# Nanobody design against a Lin1244/Lin1753 domain-containing protein

The target is a Lin1244/Lin1753 domain-containing protein from Atopobiaceae.

Target sequence: MGDVEELARGPLMWFPHDADAASDPKCRRLIRSMGAAGYGRFWLLCEALASEVGHALPALTANDWENLAVTLDMEDGEEASEFVAELCAIGLVDVLDGAISSARMNGNAVRVGRKRAAGRKGGKAKADNASSTAKALP

Starting nanobody, numbered sequentially along the chain: EVQLVESGGGLVQAGGSLGLSCSASGLTVGFHPIGWYRQAPGKQREFVARISLRGSTNYADTVKGRFTISRDNAKNTVYLQMNSLKPEDTAVYYCSSDFGGKILYWGQGTLVTVSS

Predicted complex (target, then binder):
């Protein structure tokens, strides 16, 4: 694993949320399909992805889905599975190799990984994005 | 590791019946839609049947009324009961798992031959 790639796996302490995110066509589809509650749960999922090492959440077994339901404040794993399936159909997340991921979150993680690697070369390397990348990529 | 393993293929006379099984490991079938596809020699793989998360079923027009898909969550297995078989049903039958409109996993396939 390369230095940037290794450091990109660490938890993100923050990520950008565009002020006009709700006007994005995919987010508009989500709001039409599942209302404001569905939109809020999408951001809960983004927060879970950002904080997870590797930025992916397991999505294969009944236990995986039940754990996700707790994270998203949903009633059960069936509801969580249906929610993620809808997000995939809209194009907001992917399920690959048995895990939920977000291309946008992964892009944020790579940008943070570059900042962490550059800080390491500068002799004052930081342990995570909260210490070195709070002002990372726009 | 996810595996989908088909069984039950074989040779059957036209008008006969055959039951296929798809045994899953590494995923829970009640949380992943499972489908059947088939591919005849020289043709494209085509949709046959699908069972959704909540158990609703969907069939290709060419098999509707003759084929039945069902699921046993306790055995982590999906079945395809094929009745009133015709020579044009001859194909390799594949079990699949999809999520969000994408097929994520395929089985190895099981050959069904319907003789006239």
């Amino acid at each position: 694993m390369g230095d940037v790639e290794e450091l990109a796996r660490g938890p993100l302490m923050w990520f950008p949320h565009d002020a006009d995110a709700a006007s994005d066509p995919k987010c508009r589809r989500l709001i039409r399909s599942m209302g404001a509650a569905g939109y809020g749960r999408f951001w809960l999922l983004c927060e879970a992805l950002a904080s997870e090492v590797g930025h992916a959440l397991p999505a294969l077994t009944a236990n995986d889905w039940e754990n996700l339901a707790v994270t998203l404040d949903m009633e059960d794993g069936e509801e969580a599975s249906e929610f993620v399936a809808e997000l995939c159909a809209i194009g907001l997340v992917d399920v690959l190799d048995g895990a939920i991921s977000s291309a946008r979150m992964n892009g944020n993680a790579v940008r943070v990984g570059r900042k962490r690697a550059a800080g390491r070369k500068g002799g004052k390397a930081k342990a995570d994005n909260a210490s070195s990348t709070a002002k990372a990529l726009p | 590791e996810v595996q989908l393993v088909e069984s039950g293929g074989g040779l059957v006379q036209a008008g006969g019946s055959l039951g296929l099984s798809c045994s899953a490991s590494g995923l829970t079938v009640g949380f992943h839609p499972i489908g059947w596809y088939r591919q005849a020699p020289g043709k494209q793989r085509e949709f046959v049947a699908r069972i959704s998360l909540r158990g609703s079923t969907n069939y290709a027009d060419t098999v509707k009324g003759r084929f039945t898909i069902s699921r046993d969550n306790a055995k982590n297995t999906v079945y395809l009961q094929m009745n009133s078989l015709k020579p044009e049903d001859t194909a390799v039958y594949y079990c699949s798992s999809d999520f969000g409109g994408k097929i994520l996993y395929w089985g190895q396939g099981t050959l069904v031959t319907v003789s006239s």

All structures and binding effects described here come from computation, not experiment.

## The CDR loops along the target's helices

The first mutant, L53P/F99N/Y105Q, is a poorer predicted binder than the starting design, our reference. In the reference, the binder's Leu53 rests on target Ser81 and Glu82, its Tyr105 hydrogen-bonds to the backbone of target Gly98, and its Phe99 covers a largely nonpolar patch of Trp65, Ser81, Val84, Ala85, Cys88 and Val95. The mutant cannot be placed reliably. A small polar asparagine seems a bad substitute on that patch, but any of the changes could be responsible.

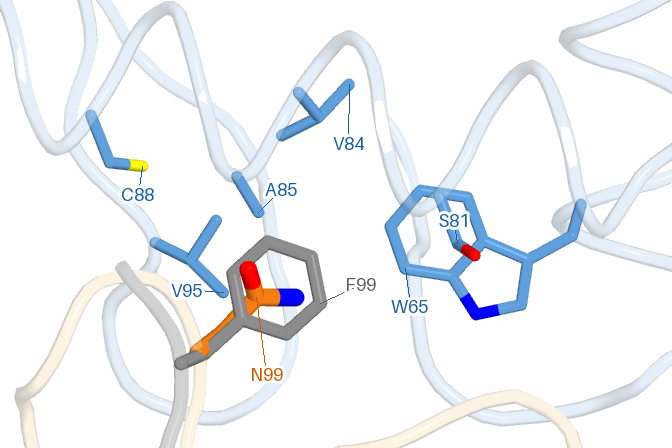
F99N is shown with the old side chain in gray, the new one in orange, and target Trp65, Ser81, Val84, Ala85, Cys88 and Val95 in blue. The close-ups each come from a single predicted structure, whose polar contacts are dashed; the discussion ignores those that don't recur across predictions.

G30R, in CDR1, is predicted to weaken binding. The binder's Gly30 has no steady contact to lose, and the arginine mutant yields no trustworthy pose, so the contacts offer no explanation.

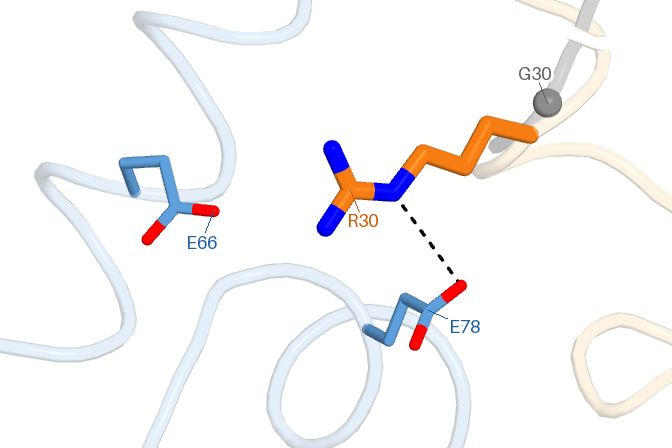
G30R is shown with target Glu66 and Glu78.

With G30R/N58E/G100A, predicted binding is essentially unchanged, and the reference stays. Here the binder's Arg30 forms a salt bridge to target Glu78. Its Ala100 packs against target Ala85 and Cys88, which the glycine only grazed, while position 58 has no lasting contact before or after. Plausible new contacts need not add up to a net gain.

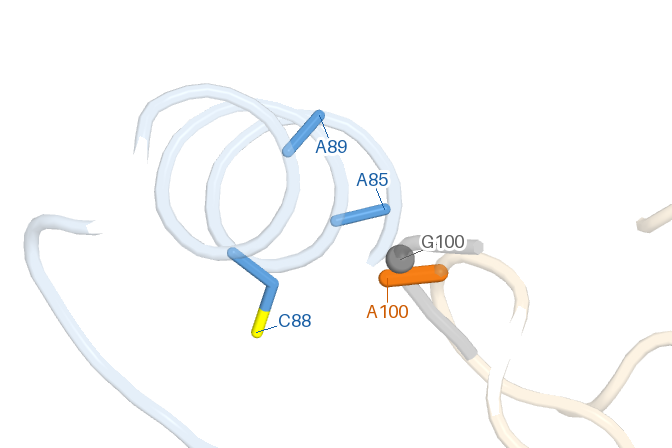
G100A is shown beside target Ala85, Cys88 and Ala89.

F31K is predicted to be severely damaging. The binder's Phe31 lies against target Ala62, Trp65, Gly77 and Glu78, with its backbone hydrogen-bonded to Ser81, whereas the lysine mutant has no dependable pose. Despite the nearby acids, this site probably needs a broad ring that a flexible, charged chain cannot replace.

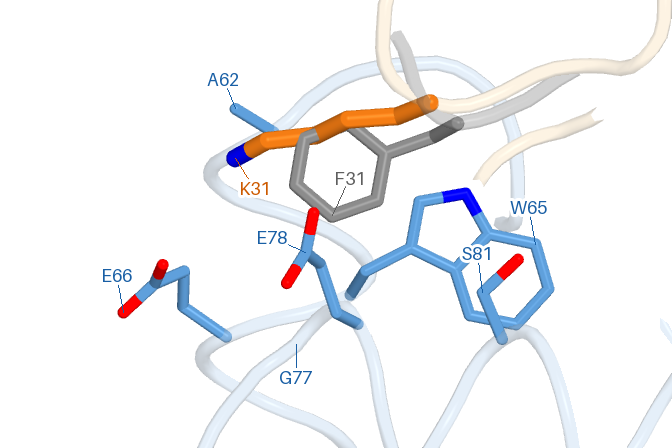
F31K, laid onto the earlier design's pose, is shown with target Ala62, Trp65, Glu66, Gly77, Glu78 and Ser81.

L53I ranks higher and becomes the reference. This CDR2 isoleucine keeps the leucine's contacts with target Ser81 and Glu82 and also reaches Glu78, so branching closer to the backbone may fit this helix better. Elsewhere, the binder's His32 trades packing on target Leu60 for packing and a hydrogen bond with Trp65, and its Lys102 loses a salt bridge to target Asp94.

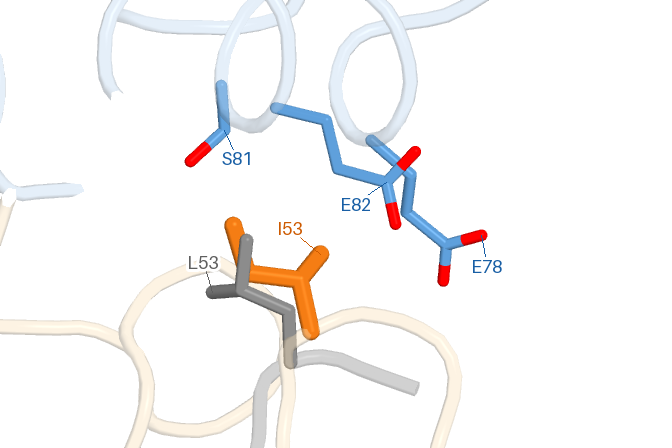
L53I is shown against target Glu78, Ser81 and Glu82.

H32F is predicted to strengthen binding and is carried forward with Ile53. The binder's histidine hydrogen-bonded to target Trp65 and the backbone of Ala59 and Leu60. Phenylalanine gives up those bonds but packs on both Leu60 and Trp65, which suggests that nonpolar contact is worth more here. The gain comes despite the binder also losing the bond from its Phe31 backbone to target Ser81 and a salt bridge from its Arg54 to target Glu78.

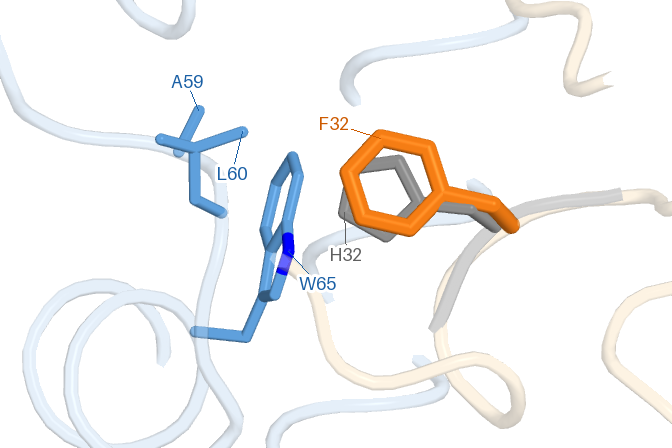
H32F is shown with target Ala59, Leu60 and Trp65.

## CDR3 and the edges of the interface

G100A on its own reduces predicted binding. The binder's Gly100 only brushes target Ala85, Cys88 and Ala89, whereas alanine packs on Cys88, and the Phe31 backbone regains its bond to target Ser81. However, the binder's Phe32 leaves target Trp65, and its Ile53 leaves Ser81 and Glu82. In this background, the methyl group may shift the binder at the expense of more useful packing.

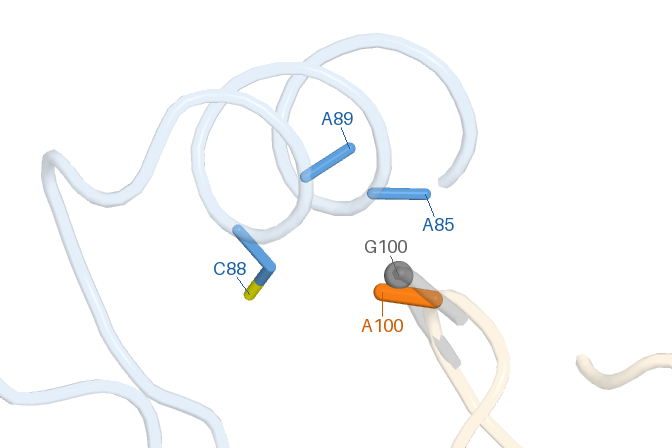
G100A is shown with target Ala85, Cys88 and Ala89.

K102R is predicted to be tolerated, without an advantage, so the lysine stays. Both side chains are positive and make only glancing contact with target Asp94, as expected of a peripheral position. The backbone bond from the binder's Phe31 to target Ser81 appears here too, to no evident benefit.

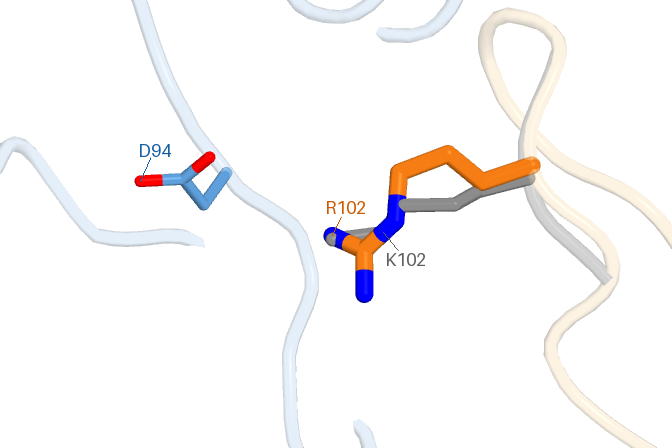
K102R is shown near target Asp94.

Predicted binding hardly moves with T28D, in CDR1, and the threonine is kept. Like threonine, aspartate bonds backbone to backbone with target Leu60, hydrogen-bonds to the Ala62 backbone and packs on Thr61. Only the packing on Ala62 goes, so the preserved hydrogen bonds probably matter more than the exact side chain.

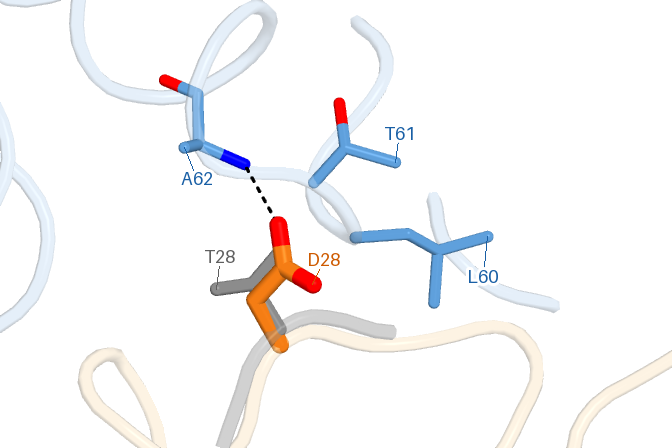
T28D is shown alongside target Leu60, Thr61 and Ala62.

L104D makes a far poorer predicted binder. The CDR3 leucine only skims target Val95, and aspartate does no more with Val95, Leu96 and Asp97. Although the binder's Lys102 recovers its salt bridge to target Asp94, packing is lost between binder Phe32 and target Trp65, binder Ile53 and target Glu78, and binder Phe99 and target Ser81. The new negative charge may be unwelcome near the target's aspartates, or the leucine may help hold CDR3 in shape.

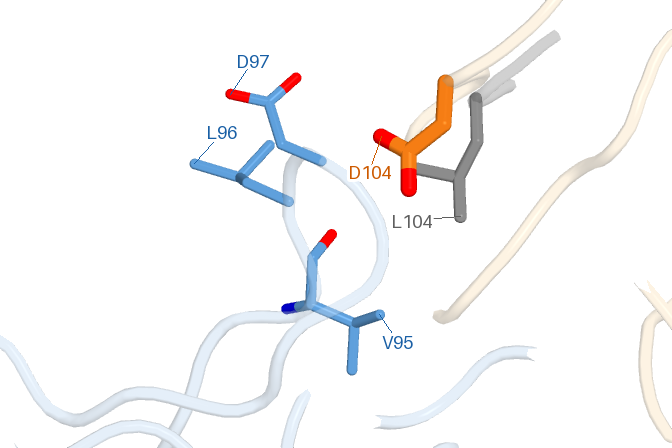
L104D is shown next to target Val95, Leu96 and Asp97.

## The loops facing Trp65 and the Glu78 helix

I53P/G100P/L104V ranks much lower than the reference, and no convincing pose emerges. It replaces the binder's Ile53, which packs on target Glu78, Ser81 and Glu82, along with two lightly engaged CDR3 residues. Proline restricts the backbone and removes an amide hydrogen, so either loop could be distorted, but the effects cannot be separated.

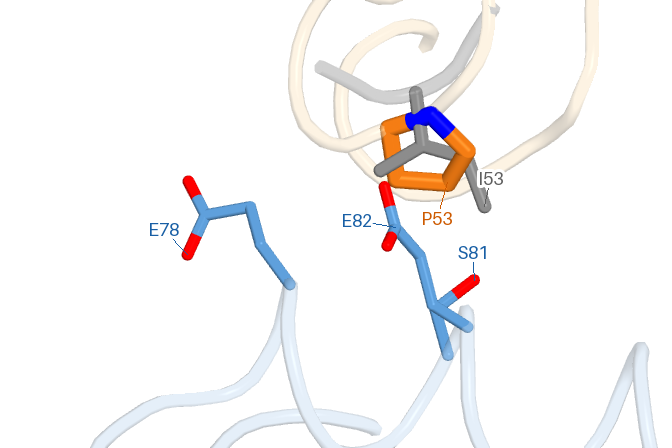
I53P is shown with target Glu78, Ser81 and Glu82.

For F31Y/I53S/G100A, predicted binding is reduced. The binder's Tyr31 keeps the phenylalanine's packing except on target Ser81, and its Ala100 meets target Ala85, but its Ser53 no longer engages the helix. Binder Phe32 also comes off target Trp65, and binder Phe99 off Ser81. Serine may be too small for its site, though G100A alone already ranks lower.

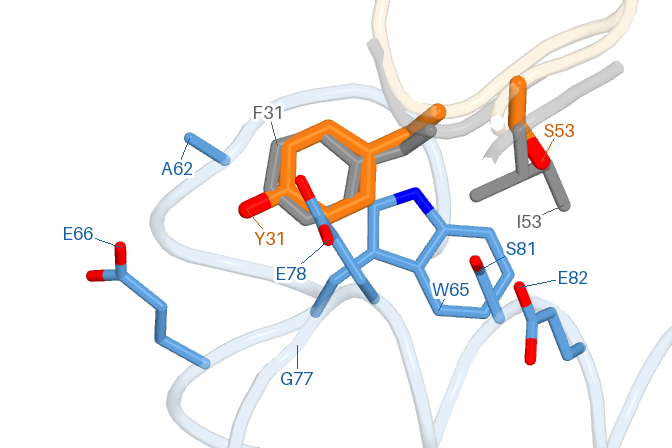
F31Y and I53S are shown with target Ala62, Trp65, Glu66, Gly77, Glu78, Ser81 and Glu82.

F31Y by itself leaves predicted binding about where it was and is not adopted. The ring retains its packing on target Ala62, Trp65, Gly77, Glu78 and Ser81, and tyrosine adds a hydrogen bond to Glu66 that brings no clear gain. Set beside F31K, this points to the aromatic ring as the important feature. It also makes tyrosine a less likely cause of the previous mutant's decline.

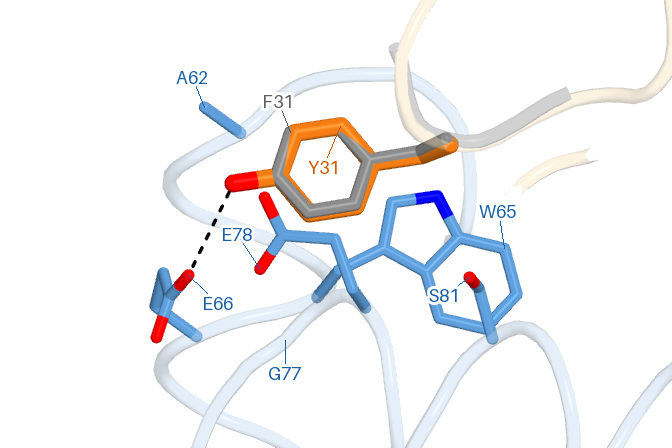
F31Y is shown among target Ala62, Trp65, Glu66, Gly77, Glu78 and Ser81.

L27R/F99Y/Y105V is predicted to weaken binding greatly. In the reference, the binder's Leu27 packs on target Leu60, its Phe99 covers the patch around target Val84 and Cys88, and its Tyr105 lightly touches target Leu60, Asp97 and Gly98. The mutant's placement is too uncertain to read. A charge beside Leu60 or a hydroxyl in the nonpolar patch could each be costly, but neither is tested alone.

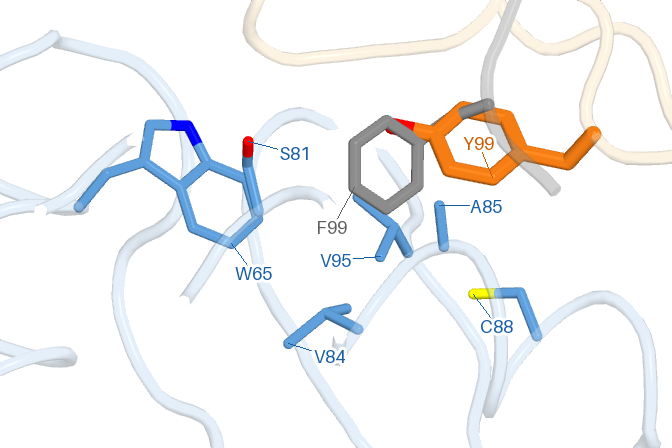
F99Y is shown with target Trp65, Ser81, Val84, Ala85, Cys88 and Val95.

V29I/G30R/G100A is a better predicted binder and takes over as the reference. Where the binder's Gly30 only grazed target Glu78, Arg30 packs on it and forms salt bridges to both Glu66 and Glu78. Binder Ala100 rests on target Ala85, while position 29 still makes no steady contact. The binder's Tyr105 now packs on target Leu60 and bonds to the Gly98 backbone. Target Ser81 regains its bond to the binder's Phe31 backbone but loses packing from Phe31, Ile53 and Phe99.

The salt bridges are an attractive explanation, yet G30R and G100A each rank lower alone, G30R in an earlier background. Ile29 might support the shape of CDR1, but the credit belongs to the combination.

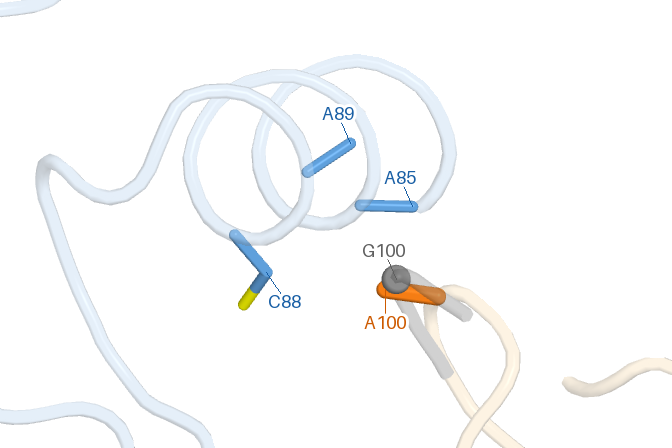
G100A is shown against target Ala85, Cys88 and Ala89.

## What the target asks of a binder

The best design carries V29I/G30R/H32F/L53I/G100A. It ranks far higher than the start, and its interface is modelled with moderate confidence.

Final nanobody: EVQLVESGGGLVQAGGSLGLSCSASGLTIRFFPIGWYRQAPGKQREFVARISIRGSTNYADTVKGRFTISRDNAKNTVYLQMNSLKPEDTAVYYCSSDFAGKILYWGQGTLVTVSS

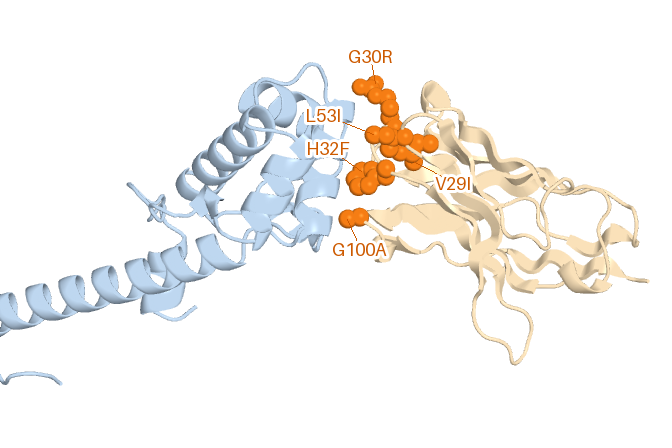
The final complex is shown with the target in pale blue, the binder in pale orange and the side chains that differ from the start as orange spheres.

The predictions favor aromatic binder residues around target Trp65: phenylalanine or tyrosine at 31, and phenylalanine at 32, which also reaches target Leu60. Binder Phe99 covers the neighboring nonpolar patch and seems worth keeping, although it is only ever changed alongside other residues. Isoleucine is the preferred side chain at binder position 53, against target Glu78 and Glu82.

Around this core, the binder's Val2, Leu27 and Tyr105 pack on target Leu60, and its position 28 hydrogen-bonds to the target backbone with either threonine or aspartate. Positive side chains meet the target's acids, Arg54 at Glu82 and Arg30 at Glu66 and Glu78, but Arg30 and Ala100 are favored only together with Ile29 in the improved background. Binder position 102 accepts lysine or arginine.

The clearest things to avoid in the binder are lysine at 31 and aspartate at 104. Proline at 53 or 100, serine at 53, and replacements of Leu27, Phe99 or Tyr105 are also suspect, though that evidence comes only from combined changes.